The target is a thioesterase domain-containing protein.

Target sequence: MASLDVLGTSNIWRYLGIDIITNEQGKRGVKINNTDDLKQVHGSLHGGIIATAIDTAMAVAVNETIGPDHYAVTVELKVNYLLPVVDSDIYAYANLVKAGKRLFIGTINVYDENDSLVAIGSSTFSLITRTKDIK

Starting minibinder sequence: GKKLKPLNVYQFLSRDGDELTVTVSVRLNGEIKKVTVTINKSEKKKKPTVTLPLGGYIVTVTITVTFDPDDGYTVTPEVIVEPDDKDDDN

Co-folded model of the target and the binder:
């Protein structure tokens, strides 16, 4: 998909070690590599990075459903942190509940490498139409 | 070492013209089953229900998909897991 290929080339995604992945059920999501630069002093992964995983997983799911004349921006992101993440990468997947004309609503699960649920989220994205296609 | 999860549900949405295809994938105790529905915008609503054995349980998957010209598509999966300890039938 052209949209997903462009999304994965973002400078911030590279900087944070975010990769688009496909799991054993065929679901696309994101993996964030838990490098030393992303850890707190006590070795646990920063909660802001977990929030970024939720946001980017939602972006992947939304971009799978929209065409090239559109893009989407985050309107709301909520995170509930369930377990600390110490020496594990994280894996996030979004399920879209609403794929509307203007709004996308989804729920996101975040797992560690042992399939433990370490966080959940909900998010709303807003669809933006590029102005060139007004006819 | 993998920690088992009792239920894992994913939704896949694929749009092609006036159609939306929704696949709900359910994993339970290492087994995976998928349920698929395709809805055309003209149909406005579909609600298929499938009951099947999965992971030693009886699992019922209902996928409610609606289309509204003003609001777009809404997808609501419902997965019910019931014991299969009295009956081996699906």
């Amino acid at each position: 998909m052209a949209s997903l290929d462009v999304l994965g080339t973002s400078n911030i995604w590279r900087y944070l070690g975010i990769d688009i992945i496909t799991n054993e059920q065929g679901k696309r999501g994101v993996k964030i590599n838990n490098t030393d630069d992303l850890k707190q002093v006590h070795g646990s992964l920063h909660g802001g990075i977990i929030a970024t995983a939720i946001d980017t997983a939602m972006a992947v799911a939304v971009n799978e459903t929209i065409g090239p004349d559109h893009y989407a921006v985050t309107v709301e992101l909520k995170v509930n942190y369930l377990l600390p993440v110490v020496d594990s990468d994280i894996y996030a997947y979004a399920n879209l509940v609403k794929a509307g004309k203007r709004l996308f609503i989804g729920t996101i699960n975040v797992y560690d490498e042992n399939d433990s649920l370490v966080a959940i989220g909900s998010s709303t994205f807003s669809l933006i139409t590029r102005t060139k296609d007004i006819k | 070492g993998k920690k088992l999860k009792p239920l894992n549900v994913y939704q896949f949405l694929s749009r092609d013209g006036d159609e939306l295809t929704v696949t709900v994938s359910v994993r339970l105790n290492g087994e995976i089953k998928k349920v698929t529905v395709t809805i055309n915008k003209s149909e406005k609503k579909k609600k298929p229900t499938v009951t099947l054995p999965l992971g030693g349980y009886i699992v019922t998957v209902t996928i409610t998909v609606t289309f509204d010209p003003d609001d777009g598509y809404t997808v609501t999966p419902e997965v019910i897991v019931e014991p299969d300890d009295k009956d081996d039938d699906n």

All structures and outcomes described here are computed predictions, and none comes from an experiment.

The first mutant combines N8D and F12T. In the starting binder, loop residue N8 hydrogen-bonds to target Y111, and F12 in strand 1 rests against target G26 and K27. The pair is predicted to diminish binding, and the starting design remains the current lead. The mutant has no reliably modelled binding mode. A small threonine may cover less surface than the phenyl ring, although the new charge at position 8 could also contribute.

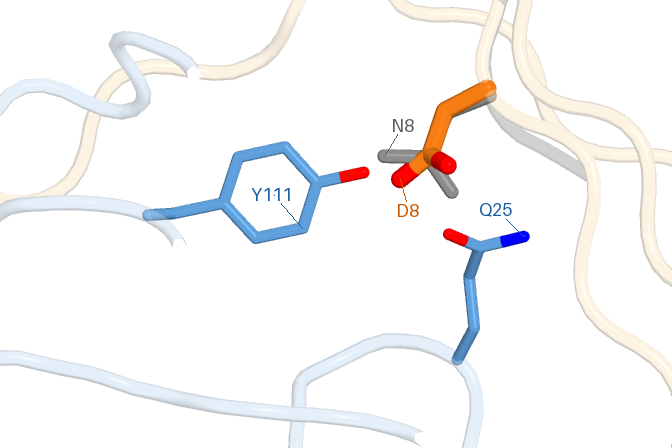
N8D is shown near target Q25 and Y111, with the old side chain in gray, the new one in orange and target residues in blue. The close-ups each come from a single predicted structure, whose polar contacts are dashed; the discussion ignores those that don't recur across predictions.

Y10Q and V75I come next. Binder Y10 in strand 1 lies against target Q25, K27 and Y93, while V75 in strand 6 shares a backbone hydrogen bond with target V97. The result is a predicted loss, with no well-defined complex. Isoleucine can make the same backbone bond as valine, so removal of the aromatic ring is the likelier cause.

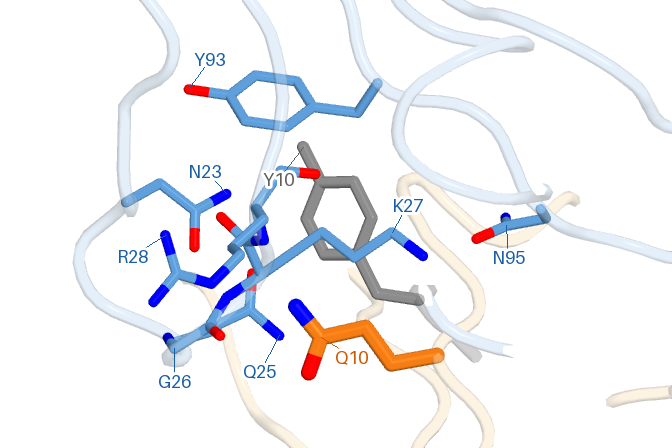
Y10Q is shown with target N23, Q25, G26, K27, R28, Y93 and N95.

V26Q and D70Q alter binder V26 in strand 2, which grazes target Q25, and loop residue D70, which has only marginal contact with target K101. Binding is predicted to diminish, and the binder's placement becomes uncertain. Such faint contacts do not explain the result.

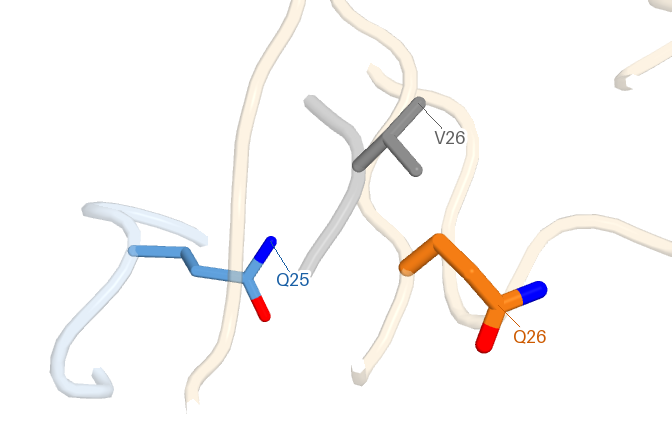
V26Q is shown beside target Q25.

Another mutant pairs K34L with T74W. Binder K34 in strand 3 donates a hydrogen bond to the backbone of target Q25, and T74 in strand 6 just reaches target V97 and K98. This combination gives a predicted loss and no dependable pose. Leucine's side chain cannot donate that bond, and tryptophan may be too bulky beside the target strand.

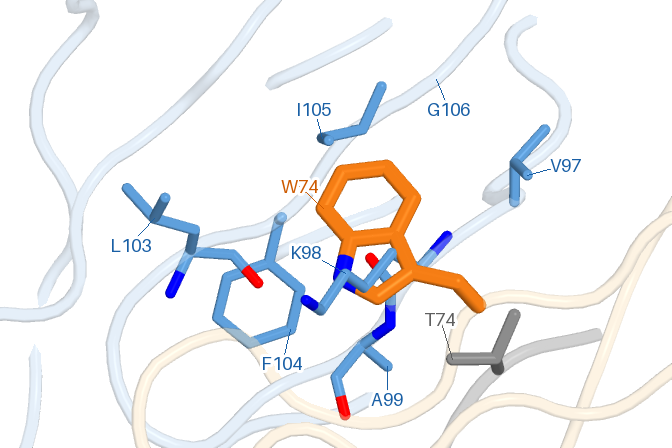
T74W is shown with target V97 to A99 and L103 to G106.

P6S, L7K and Q11N are introduced together. Binder loop residues P6 and L7 have no persistent target contact. Q11 in strand 1 bonds through its backbone to target K27 and N95, leans on N95 and hydrogen-bonds to the backbone of target L96. The outcome is a large predicted gain, and this mutant becomes the current lead. Binder N11 keeps all the glutamine's contacts, S6 brushes target D115, K7 finds no stable partner, and N8 gains a backbone hydrogen bond to target Q25. The shorter amide may make the same bonds with less flexibility to give up, or removing proline may let the loop settle, but no single substitution can be credited.

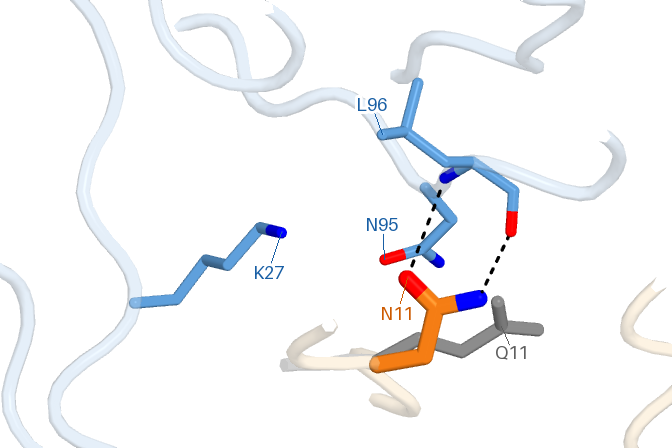
Q11N is shown with target K27, N95 and L96.

V9L and R27D are then made in the new lead. Binder V9 in strand 1 forms a backbone hydrogen bond to target N95, and R27 in strand 2 lies across target E24 and Q25, with a salt bridge to E24. The substitutions are predicted to diminish binding sharply, leaving no clear bound arrangement. Aspartate probably turns attraction to target E24 into repulsion, though the leucine's effect cannot be separated.

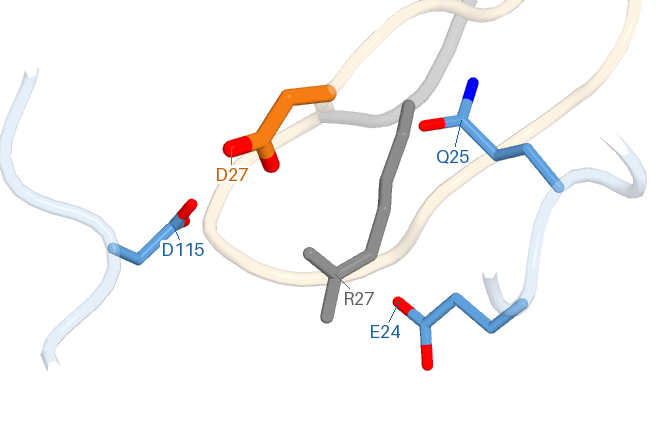
Binder R27D is shown with target E24, Q25 and D115.

The next mutant carries F12Y, I32N and P69Q. Binder F12 covers target G26 and K27, I32 in strand 3 contacts target E24 and Q25, and the backbone of loop residue P69 hydrogen-bonds to target K101. A large predicted loss follows, and the binder cannot be placed with confidence. All three substitutions add polarity, which may be costly where nonpolar side chains previously met the target.

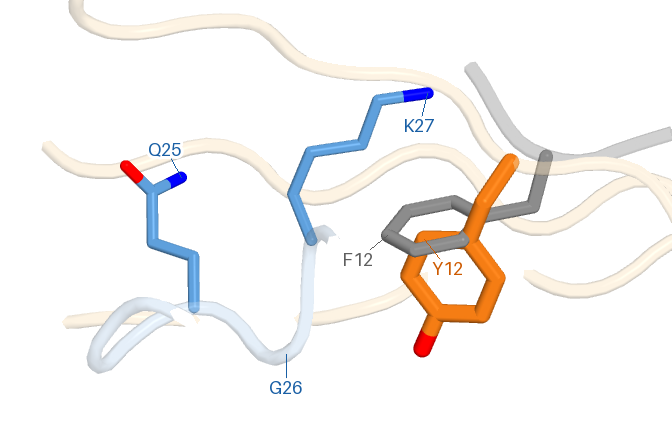
F12Y is shown with target Q25, G26 and K27.

Y10D and V75L revisit the binder ring that meets target Q25, K27 and Y93 and the valine that pairs with target V97. Predicted binding diminishes greatly, and no reliable complex emerges. Aspartate could in principle attract target K27, but it is probably too small to replace the ring's broad contact.

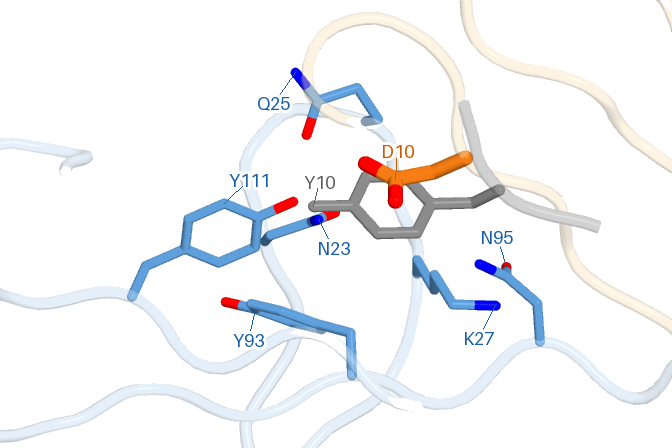
Y10D is shown with target N23, Q25, K27, Y93, N95 and Y111.

Y10N replaces the same ring, this time alongside T74V, where the binder's threonine lightly contacts target V97 and K98. The predicted loss is again large, and the pose is unresolved. Asparagine is neutral and valine resembles threonine in shape, so the missing tyrosine is a more plausible common cause than charge.

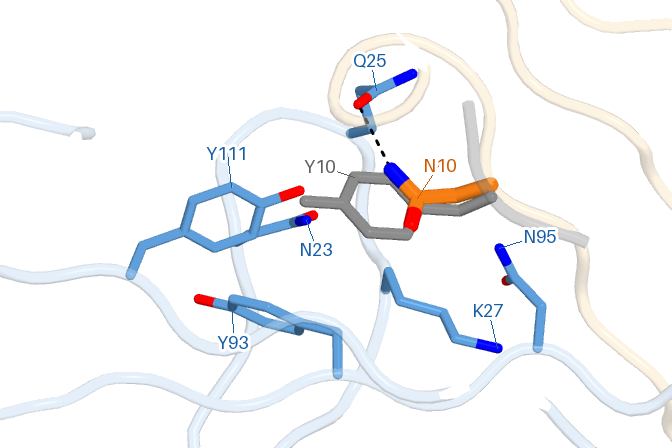
Y10N is shown with target N23, Q25, K27, Y93, N95 and Y111.

N11F and R15P both fall in binder strand 1. N11 hydrogen-bonds with target K27, N95 and L96, and R15 with the backbone of target A99. Together they are predicted to diminish binding severely, with no trustworthy placement on the target. Phenylalanine has no amide for side-chain hydrogen bonding, while proline lacks a backbone NH and may distort the strand.

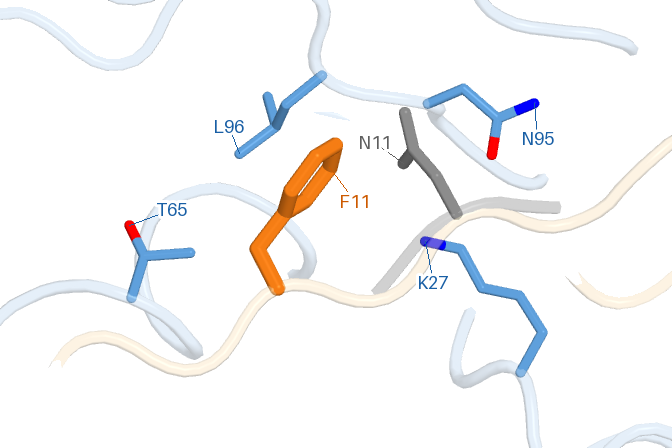
N11F is shown with target K27, T65, N95 and L96.

N8E and V26H change two binder residues near target Q25, to which N8 makes a backbone hydrogen bond and which V26 only skims. The mutant shows a predicted loss. E8 and H26 each make minimal contact with target Q25. Binder R27 and I32 also stop packing against target E24, and D71 loses a backbone hydrogen bond to target K98. These scattered changes suggest a shift in how the binder sits, which either substitution could cause.

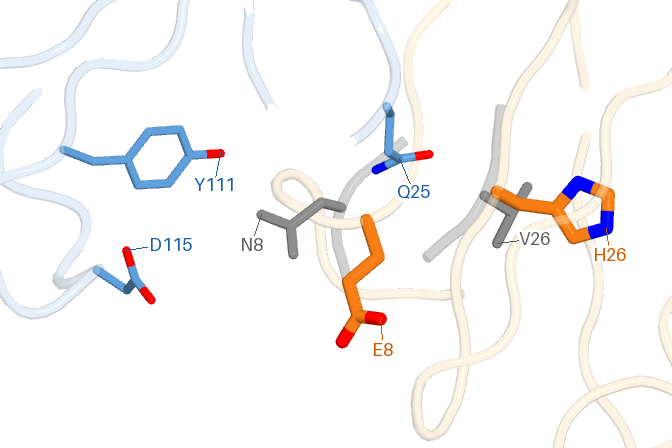
N8E and V26H are shown with target Q25, Y111 and D115.

Y10W and S25Q enlarge the binder ring lying against target Q25, K27 and Y93 and the strand 2 serine that hydrogen-bonds to target Q25. They produce a large predicted loss, and the bound geometry is uncertain. Two bigger side chains may crowd the same target loop, so aromatic character at position 10 may not be sufficient.

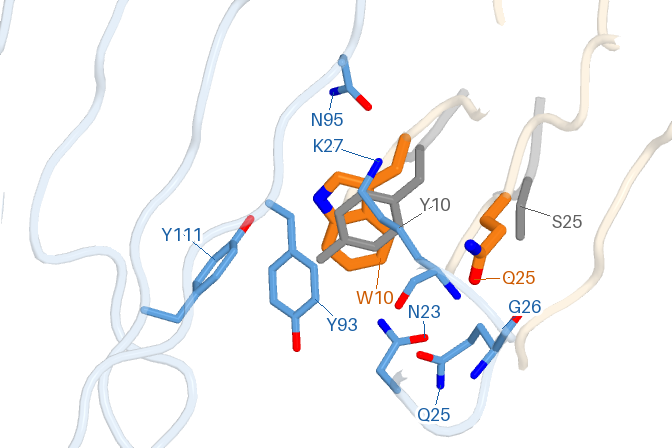
Binder Y10W and S25Q are shown with target N23, Q25, G26, K27, Y93, N95 and Y111.

R15I and R27K replace two binder arginines, the first bonded to the backbone of target A99 and the second contacting target E24 and Q25. The pair is predicted to boost binding and is carried into the current lead. Binder K27 preserves the packing and the salt bridge with target E24. I15 now sits against T65 in a target helix, and binder L13 gains a backbone hydrogen bond to that threonine. Isoleucine suits a strand and may extend the interface toward the helix while lysine conserves the charge, although neither is tested alone.

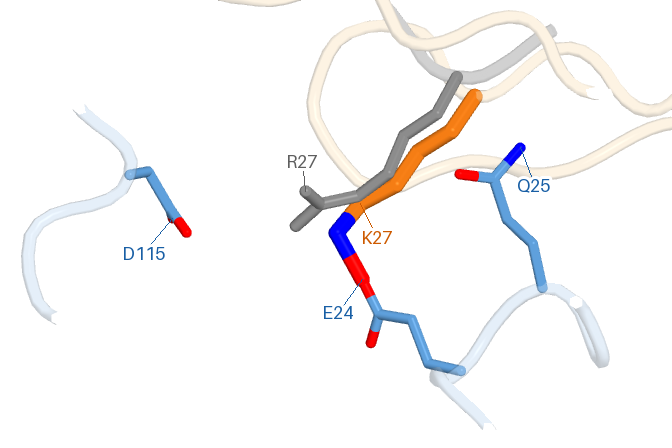
Binder R27K is shown with target E24, Q25 and D115.

N8W and F12I follow. Binder N8 has a backbone hydrogen bond to target Q25, and F12 lies over target G26 and K27. The predicted loss is large, and no convincing pose is found. A flat ring may fit against the glycine better than branched isoleucine does, in line with the earlier F12T mutant, but both mutants also alter position 8.

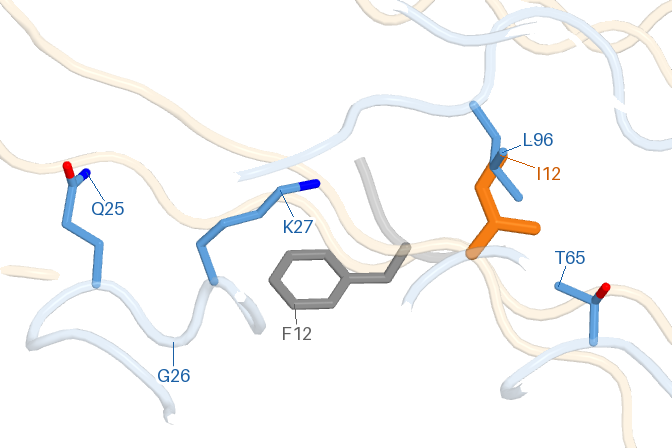
F12I is shown with target Q25, G26, K27, T65 and L96.

S14K is combined with V75I. Binder S14 in strand 1 has no lasting target contact, and V75 pairs with the backbone of target V97. This mutant brings a predicted gain and becomes the current lead. I75 retains the backbone bond, K14 lightly touches target E64, T65 and G67, and binder P69 loses its bond to target K101. The contacts do not clearly explain the gain, though lysine may benefit from the negative charge of target E64. The tolerance of V75I here also points to Y10Q as the cause of the earlier loss, albeit in a different background.

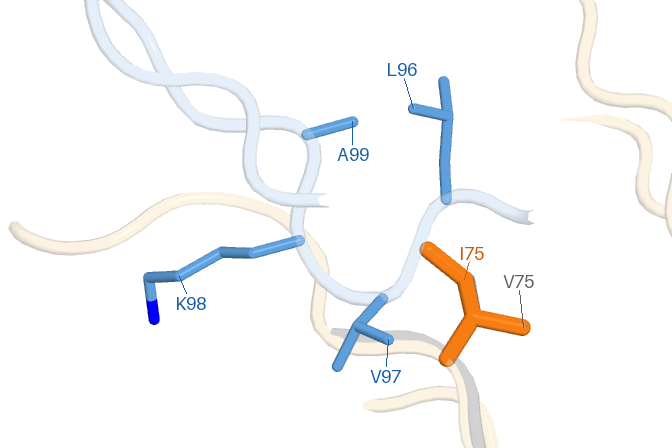
V75I is shown with target L96, V97, K98 and A99.

N11Y, S25M and D71E are made together. Binder N11 hydrogen-bonds with target K27, N95 and L96, S25 bonds to target Q25 through both backbone and side chain, and D71 in strand 6 rests against target K98. The combination is predicted to diminish binding. Y11 keeps the hydrogen bonds and adds packing against target L96, M25 trades its side-chain bond for packing against target Q25 and K27, and E71 forms a salt bridge with target K98. However, binder V9 loses its backbone bond to target N95, and F12 moves from target G26 and K27 to E64. The larger side chains may displace strand 1 at a cost that outweighs their new contacts.

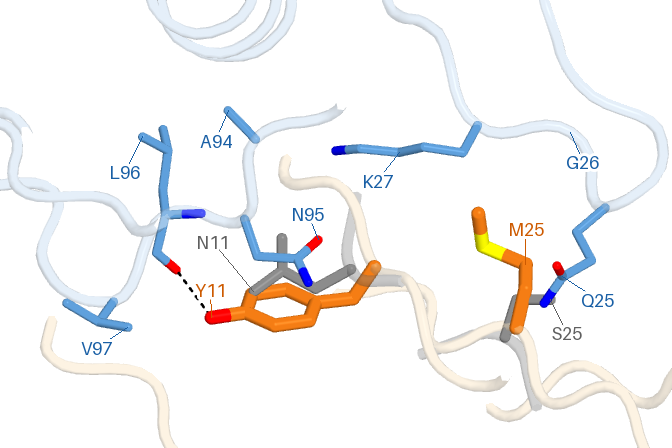
N11Y and S25M are shown with target Q25 to K27 and A94 to V97.

The best design overall is therefore the lead carrying P6S, L7K, Q11N, S14K, R15I, R27K and V75I, a large predicted gain over the start.

Its sequence is: GKKLKSKNVYNFLKIDGDELTVTVSVKLNGEIKKVTVTINKSEKKKKPTVTLPLGGYIVTVTITVTFDPDDGYTITPEVIVEPDDKDDDN

Its interface is modelled with confidence. In this complex, binder S6 hydrogen-bonds to target N109, while K7 engages target Y111 and forms a salt bridge with target D115, contacts not evident when those substitutions first appear.

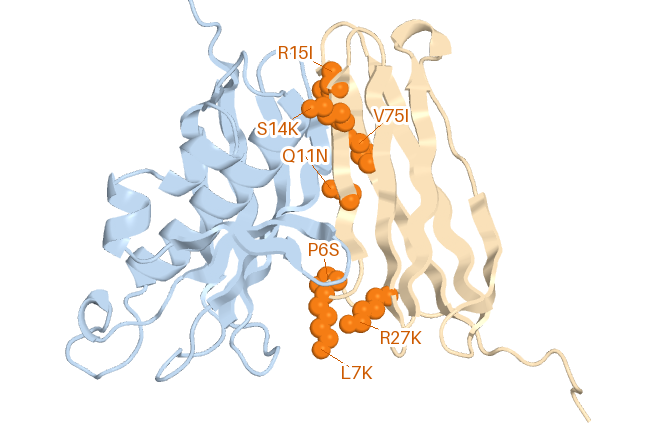
The whole complex is shown with the target in pale blue, the binder in pale orange and the side chains that differ from the start as orange spheres.

For this target, the predictions favor a binder anchored by backbone hydrogen bonds, from binder positions 9 and 11 to target N95 and from positions 73 and 75 to target A99 and V97. Along binder strand 1, they favor tyrosine at 10 against target Q25, K27 and Y93, a compact amide at 11, phenylalanine at 12 over target G26 and K27, and aliphatic side chains at 13 and 15 against target T65. The target's E24 and Q25 loop is best matched by a small polar residue at binder position 25, a positive charge at 27, a nonpolar side chain at 32 and a hydrogen-bond donor at 34. Lysines at binder positions 7 and 14, near target D115 and E64, also accompany predicted gains. Because every mutant carries several substitutions, these preferences remain inferences. The predictions argue against replacing binder N8, Y10 or F12, placing an acid opposite target E24, putting proline in strand 1, or adding bulk at binder positions 11 and 25.